Client: The target is a DUF4156 domain-containing protein from Shewanella.

Target sequence: MSSKTVYRFFTAILISFMLSACSVMDEHDLYHRINEAYDFEVTHCDSFAMVTGFGRGEKALSDAKLDAIIHGEELGGTHIVWLQTDHGEPTKVVAVIYKCLR

Starting nanobody: EVQLVESGGGLVQPGRSLTLSCAASGFTVRNNAMGWYRQAPGKQRELVAAIFNSLTIYADSVKGRFTISRDNAKNSIYLQMNSLRPEDTALYYCARQRAGLKFLEPDVWGQGTQVTVSS

In silico complex, binder last:
Amino acid sequence: MSSKTVYRFFTAILISFMLSACSVMDEHDLYHRINEAYDFEVTHCDSFAMVTGFGRGEKALSDAKLDAIIHGEELGGTHIVWLQTDHGEPTKVVAVIYKCLR
Amino acid sequence: EVQLVESGGGLVQPGRSLTLSCAASGFTVRNNAMGWYRQAPGKQRELVAAIFNSLTIYADSVKGRFTISRDNAKNSIYLQMNSLRPEDTALYYCARQRAGLKFLEPDVWGQGTQVTVSS
Repeated sequence: MSSKTVYRFFTAILISFMLSACSVMDEHDLYHRINEAYDFEVTHCDSFAMVTGFGRGEKALSDAKLDAIIHGEELGGTHIVWLQTDHGEPTKVVAVIYKCLR
Repeated sequence: EVQLVESGGGLVQPGRSLTLSCAASGFTVRNNAMGWYRQAPGKQRELVAAIFNSLTIYADSVKGRFTISRDNAKNSIYLQMNSLRPEDTALYYCARQRAGLKFLEPDVWGQGTQVTVSS
């Protein structure tokens, strides 16, 4: 049995693991520009969308909030106000998206 | 059976006001996100206003002129339309909304009520 053949198999497996690891980056670590606010902090802003977010498992609430934040940022929102949380499987959040830079 | 029945549409002159009503049955409006949509001829159906709990949203084109409200005792929502313009002419639909992948999205529609704004 050639050591070069065994080394090549291990090298291919290692490269595959590294590529898979890069593709599973946790969305929790993403930079976010949208600001969480209370309704009294955005009284002079324009509310323009209601977004949803979903999460499962041990981080269900934080995942749901992150998911909703991403949707608000995709719409160009500047502030997010939490409206409701449904603690279920999945956990669901609903939020209102504001634009405060007008 | 889940139903939404709109009423209050009609022909009105520009600058006048109209109130649309939507009576819900088979579920309670208190516990649900509700909205008004409209569809003008040849155009896509668009959100006009939505209400969930104490918070509301409005389309830019109606902000300051239209007001959505809810009466939990009558299990109904309303759309007060002031300063009506010809471009507000459309079939107006009441909808119950549910969580979609990114947004609240309609899952139950009424049959619609026609609003026509012309001289």

Consultant: All structures and binding outcomes discussed here are computed predictions, not experimental measurements.

Client: With residues numbered sequentially along each chain, the first trial is F52I/I57V/K102Q, in CDR2 and CDR3. How does it compare with the start?

Consultant: It is a poorer predicted binder, so the start remains the reference. Two hydrophobic CDR2 side chains shrink, and CDR3 loses a positive charge. Neither design has a reliable placement on the target, so contacts cannot explain the difference.

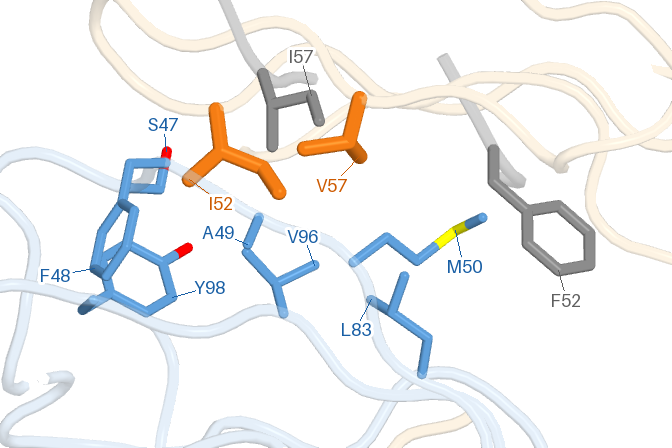
I57V and F52I are shown near target Phe48, Met50 and Leu83, with old side chains gray, new ones orange and target residues blue. Only one of the repeated predictions is pictured each time, with dashes for its possible hydrogen bonds; some don't hold up in repeat predictions, and the text doesn't count them.

Client: What about G100E/K102N, both in CDR3?

Consultant: Predicted binding is weaker, and the changes are dropped. The loop trades a flexible glycine for an acid and loses a lysine, becoming more negative. How it would meet the target remains uncertain.

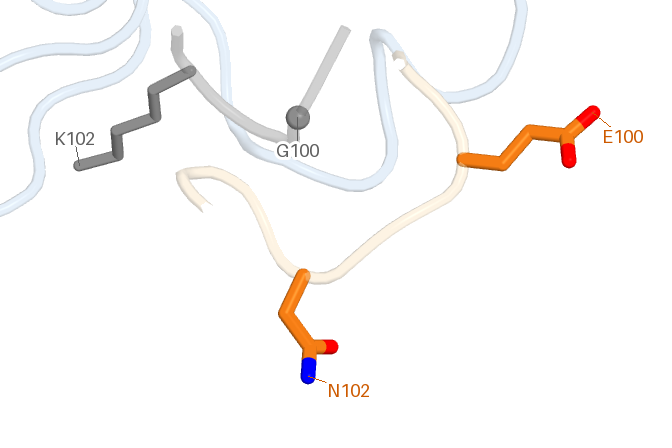
K102N and G100E are shown with the old binder laid onto the new pose and no target residue close enough to draw.

Client: And T56L/K102M?

Consultant: This is expected to be a weaker binder than the start, which stays the reference. A polar CDR2 residue and a charged CDR3 residue both become hydrophobic, but the extra nonpolar surface brings no well-defined complex.

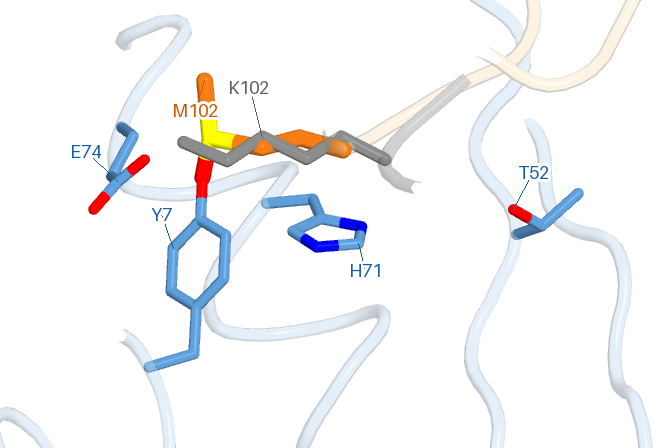
K102M is shown with target Tyr7, Thr52, His71 and Glu74.

Client: How does F52E/N53Y/L104K fare?

Consultant: It is a poorer predicted binder and is set aside. Charges replace the binder's hydrophobic Phe52 in CDR2 and Leu104 in CDR3, while position 53 gains a ring. Charges are costly to bury, but there is no dependable structure to show whether that matters here.

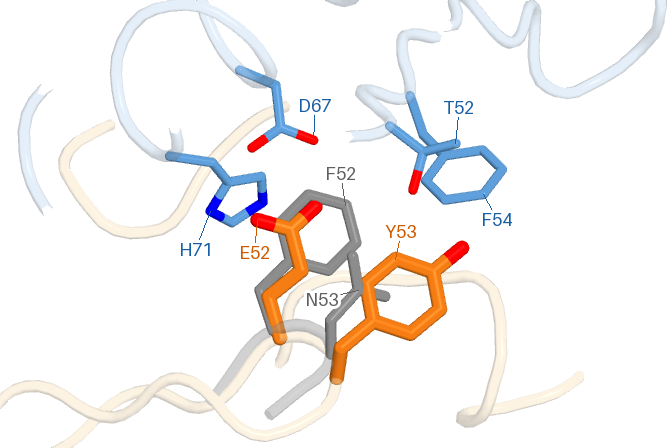
F52E and N53Y appear near target Thr52, Phe54, Asp67 and His71, with the old binder laid onto the new pose.

Client: What does I51V/G100A/K102R do?

Consultant: Predicted binding is weaker, leaving the reference unchanged. These changes are conservative: CDR2 loses a methyl group, CDR3 gains one, and binder position 102 stays positive. With the placement still unresolved, the cause is unclear.

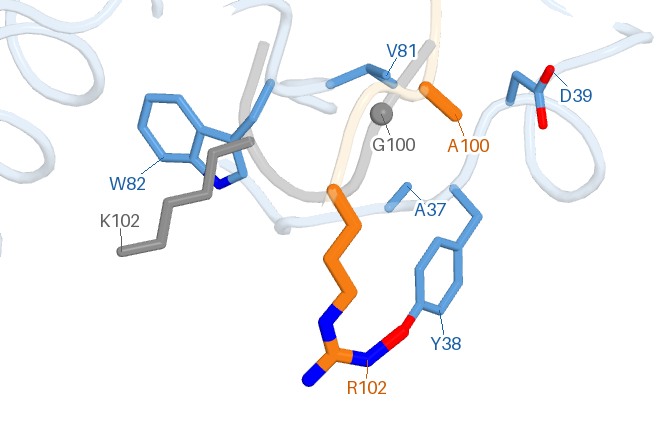
K102R and G100A appear near target Tyr38, Asp39 and Trp82, with the old binder laid onto the new pose.

Client: Next is R30S/S54R, in CDR1 and CDR2.

Consultant: This is a better predicted binder and becomes the reference. The nanobody now has a well-defined placement, in which its Arg54 lies against target Asp39 and forms a salt bridge. Arginine offers reach and positive charge that serine lacks. Binder Ser30 makes no consistent contact, so Arg54 is the likelier contributor, although the two changes are not separated.

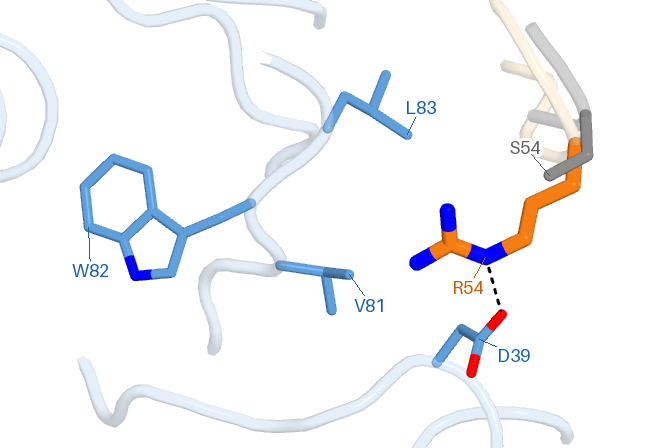
S54R is shown with target Asp39, Val81, Trp82 and Leu83.

Client: From there, what happens with I57W/Y58M/F103D?

Consultant: Predicted binding is much weaker, the placement becomes uncertain, and the reference stays. In the reference, CDR2 Ile57 rests along the target strand from Ser47 to Met50, while neighboring Tyr58 only grazes it. CDR3 Phe103 sits against target Val51 and Leu75. Aspartate is probably a poor match for that nonpolar patch, and tryptophan may crowd the strand, but either could account for the loss.

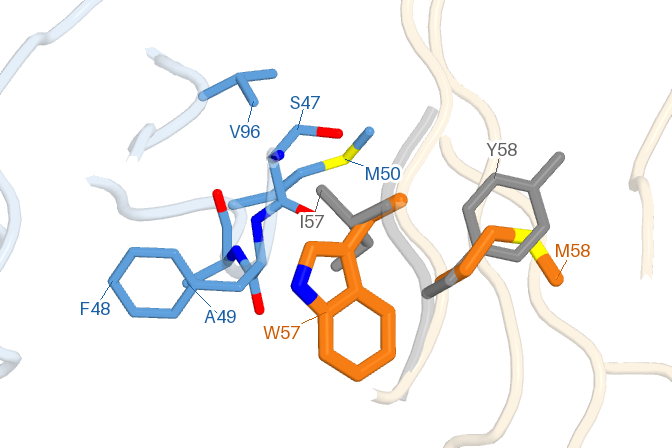
I57W and Y58M appear by target Ser47 to Met50 and Val96, with the variant laid onto the earlier design's pose.

Client: And T56F/I57L, within CDR2?

Consultant: The modelled interface deteriorates, so neither change is kept. Binder position 56 still hydrogen-bonds to target Ser47 through its backbone. Leu57 touches the same strand residues as Ile57, and binder Ala50 even gains contact with target Met50. The contacts do not explain the decline, though both changes remove beta-branched side chains, which tend to favor an extended backbone.

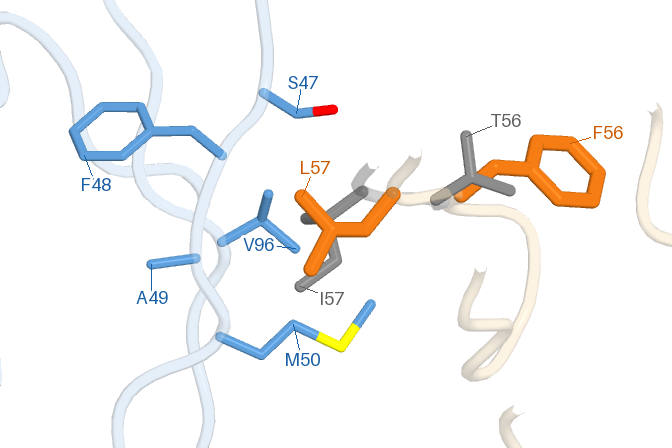
I57L and T56F are shown with target Ser47 to Met50 and Val96.

Client: What comes of F52Q/K102N?

Consultant: It is a far poorer predicted binder, with no reliable placement, and is discarded. In the reference, binder Phe52 nestles against target Met50, Leu83, Gln84 and Val94, a mostly hydrophobic surface suited to a ring. Binder Lys102 pairs its backbone with target Thr52, leans on His71 and forms a salt bridge with Glu74. Glutamine would cover the first patch poorly, and asparagine cannot supply the charge, so both loops may lose an anchor.

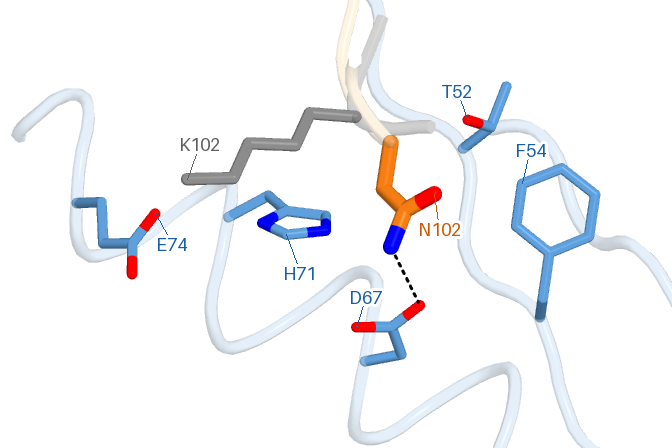
K102N is shown with target Thr52, Phe54, Asp67, His71 and Glu74.

Client: How about T56Y/L101P?

Consultant: The modelled interface improves, and this becomes the reference. Both positions keep their backbone hydrogen bonds, CDR2 Tyr56 to target Ser47 and CDR3 Pro101 to target Thr52, so no new contact accounts for the gain. Proline restricts the backbone and may hold CDR3 in a suitable shape, but that is an inference, and the tyrosine could also contribute.

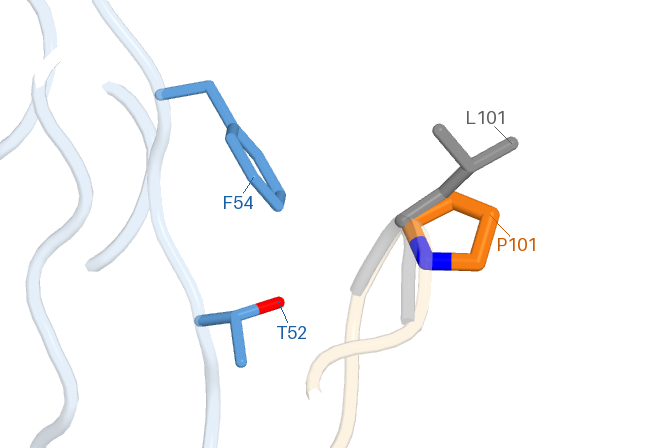
L101P is shown with target Thr52 and Phe54.

Client: What is the result of I51L/G100E/L104V?

Consultant: It is expected to be a much weaker binder and loses its defined placement, so the reference holds. There, CDR2 Ile51 only brushes target Met50, while the backbone of CDR3 Gly100 bonds to target Thr52. Binder Leu104 pairs backbones with target Met50 and packs against Met50, Thr52 and Val94. Valine may be too short to fill that space, and glutamate may disfavor a loop shape that glycine allows.

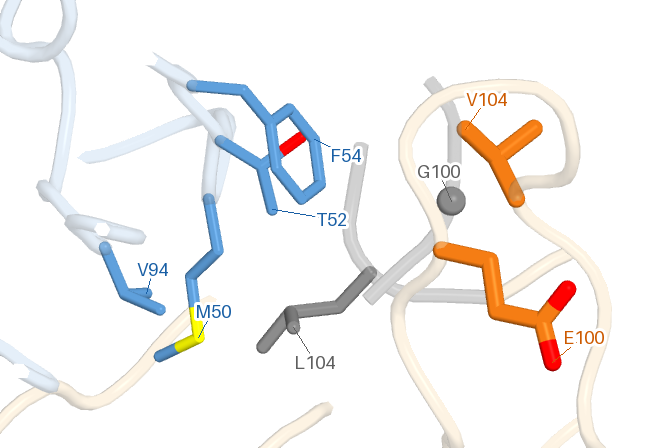
L104V and G100E appear by target Met50, Thr52, Phe54 and Val94, with the variant laid onto the earlier design's pose.

Client: And I51V/F52T, side by side in CDR2?

Consultant: Predicted binding is much weaker, and the pair is not kept. The nanobody sits differently on the target. Its residue 52, now threonine, hydrogen-bonds to target Asp39 instead of covering the patch around Met50 and Leu83, and its residue 51 loses a faint contact with Met50. Losing the ring is the likelier cause, since a small polar side chain cannot cover the same surface.

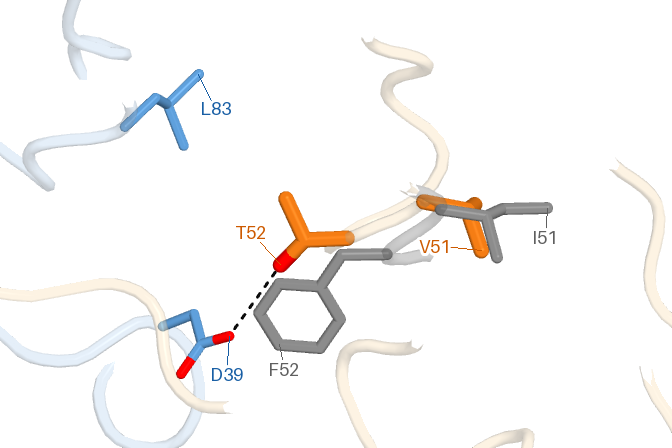
F52T and I51V appear near target Asp39 and Leu83, with the old binder laid onto the new pose.

Client: Where does N53V/I57W/K102H land?

Consultant: It is a far poorer predicted binder, with no trustworthy placement, and the reference stands. Binder Asn53 had touched target Leu83, a plausible neighbor for valine, so the other changes look more suspect. Tryptophan again puts bulk where binder Ile57 meets the target strand. Histidine, shorter than lysine and mostly neutral, is unlikely to preserve the salt bridge to target Glu74.

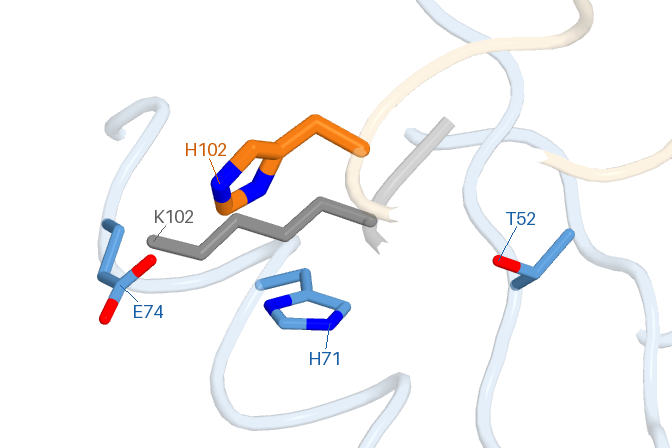
K102H is shown with target Thr52, His71 and Glu74.

Client: What about P101T/L104W, in CDR3?

Consultant: The modelled interface deteriorates sharply and is no longer well defined, so both changes are dropped. Threonine removes the proline's constraint where the binder backbone bonds to target Thr52. Tryptophan may be too large for the space Leu104 occupies among target Met50, Thr52 and Val94. Together with the valine variant, this suggests a size preference at binder position 104, though neither change occurs alone.

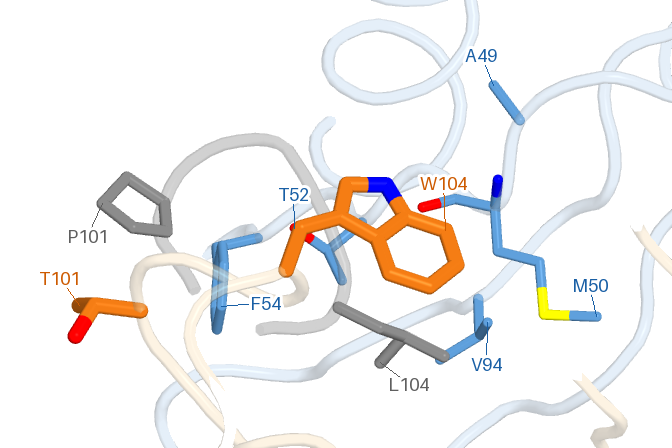
L104W and P101T appear by target Met50, Thr52, Phe54 and Val94, with the variant laid onto the earlier design's pose.

Client: How does N53M/I57L/A99Q compare?

Consultant: It is expected to be a much weaker binder, and the reference is unchanged. The variant has no dependable placement. In the reference, binder Asn53 touches target Leu83, and CDR3 Ala99 skims target Thr52, Phe54 and Lys92; both positions now carry longer side chains. Leucine at binder position 57 appears in a second losing variant, hinting that the target strand prefers isoleucine's shape, but the blame cannot be divided.

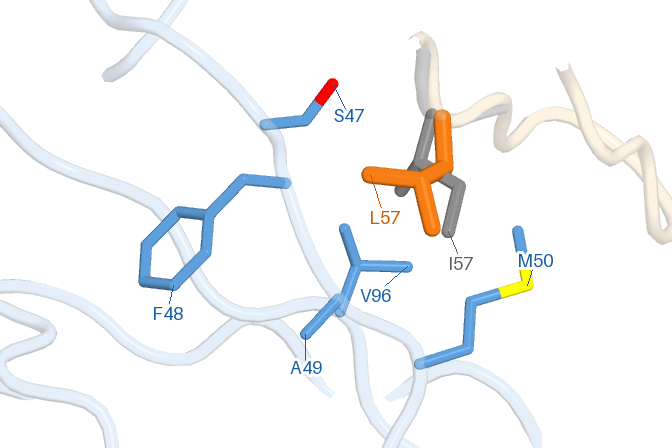
I57L appears by target Ser47 to Met50 and Val96, with the variant laid onto the earlier design's pose.

Client: And N53K/Y56T/Y58T, all in CDR2?

Consultant: Predicted binding is stronger, making this the reference. Binder Lys53 keeps the contact with target Leu83 and adds packing and a hydrogen bond with Gln84, as suits a long carbon chain with a polar tip. Its neighbor Arg54 now also touches target Leu83 and bonds to the backbone of Trp82. Binder position 56, threonine again, keeps its backbone bond to target Ser47, and Thr58 only grazes target Ser47 and Phe48, as tyrosine did. The new contacts point toward Lys53, though the threonines may share the credit.

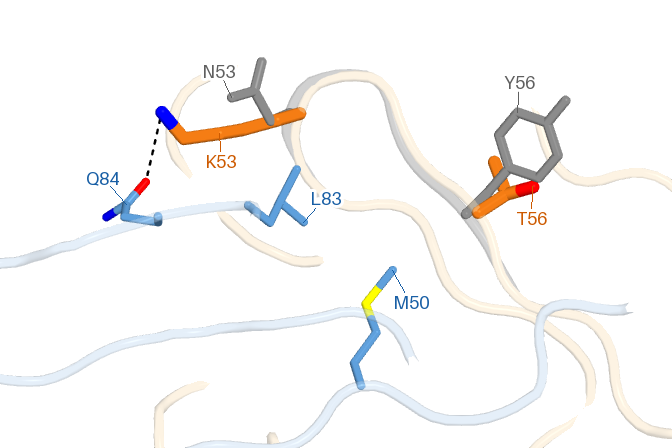
N53K and Y56T are shown with target Met50, Leu83 and Gln84.

Client: What does A99D/G100T do in CDR3?

Consultant: It is a far poorer predicted binder and is not carried forward. Binder Asp99 keeps alanine's contact with target Lys92 and adds a salt bridge, and framework Lys63 gains another with target Asp46. Binder Thr100 retains its backbone bond to target Thr52, but binder Phe103 loses its own. Replacing glycine may strain the loop, or aspartate may be costly to strip of water. Added salt bridges do not guarantee a better prediction.

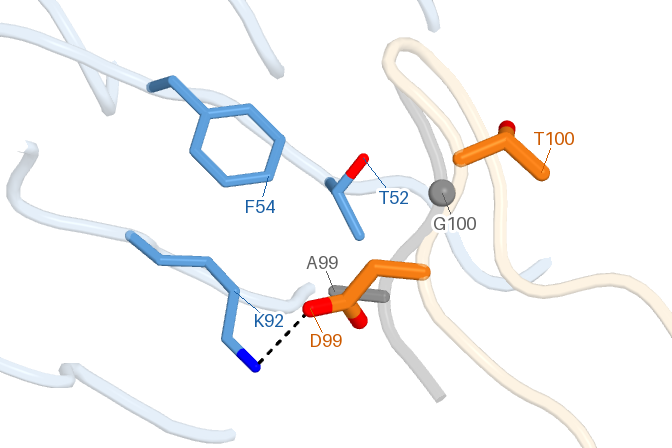
A99D and G100T are shown with target Thr52, Phe54 and Lys92.

Client: Which design ranks highest overall?

Consultant: The one carrying R30S/N53K/S54R/Y58T/L101P relative to the start. It is a far better predicted binder, with a confidently modelled interface.

Its sequence is: EVQLVESGGGLVQPGRSLTLSCAASGFTVSNNAMGWYRQAPGKQRELVAAIFKRLTITADSVKGRFTISRDNAKNSIYLQMNSLRPEDTALYYCARQRAGPKFLEPDVWGQGTQVTVSS

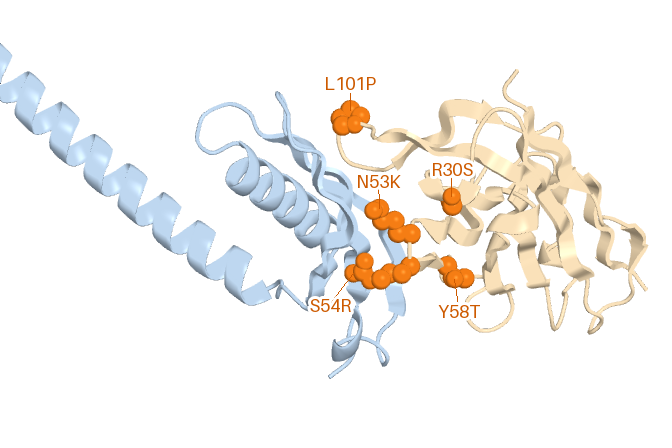
The whole final complex is shown with the target pale blue, the binder pale orange and side chains that differ from the start as orange spheres.

Client: What does this target want from a binder?

Consultant: The predictions favor hydrophobic side chains of fitting size on the target's strands, supported by backbone hydrogen bonds and well-placed positive charges. In CDR2, that means aromatic Phe52 on target Met50, Leu83 and Val94, aliphatic Leu55 on target Val81, Leu83 and Val96, and branched Ile57 along target Ser47 to Met50. The binder's long, basic Lys53 and Arg54 reach target Gln84 and Asp39, respectively. Its Thr56 backbone and framework Lys63 both bond to target Ser47.

In CDR3, they favor small Ala99 and Gly100 followed by Pro101, leading into a stretch whose backbone pairs with target Thr52 and Met50. There, positive Lys102 meets target Glu74, aromatic Phe103 covers target Val51 and Leu75, and medium-sized Leu104 fits against target Met50 and Val94.

They disfavor variants with smaller or polar residues at binder position 52, an acid at 103, or replacements for Ile57, Gly100, Lys102 or Leu104. Because every trial combines changes, these preferences for individual positions remain inferences.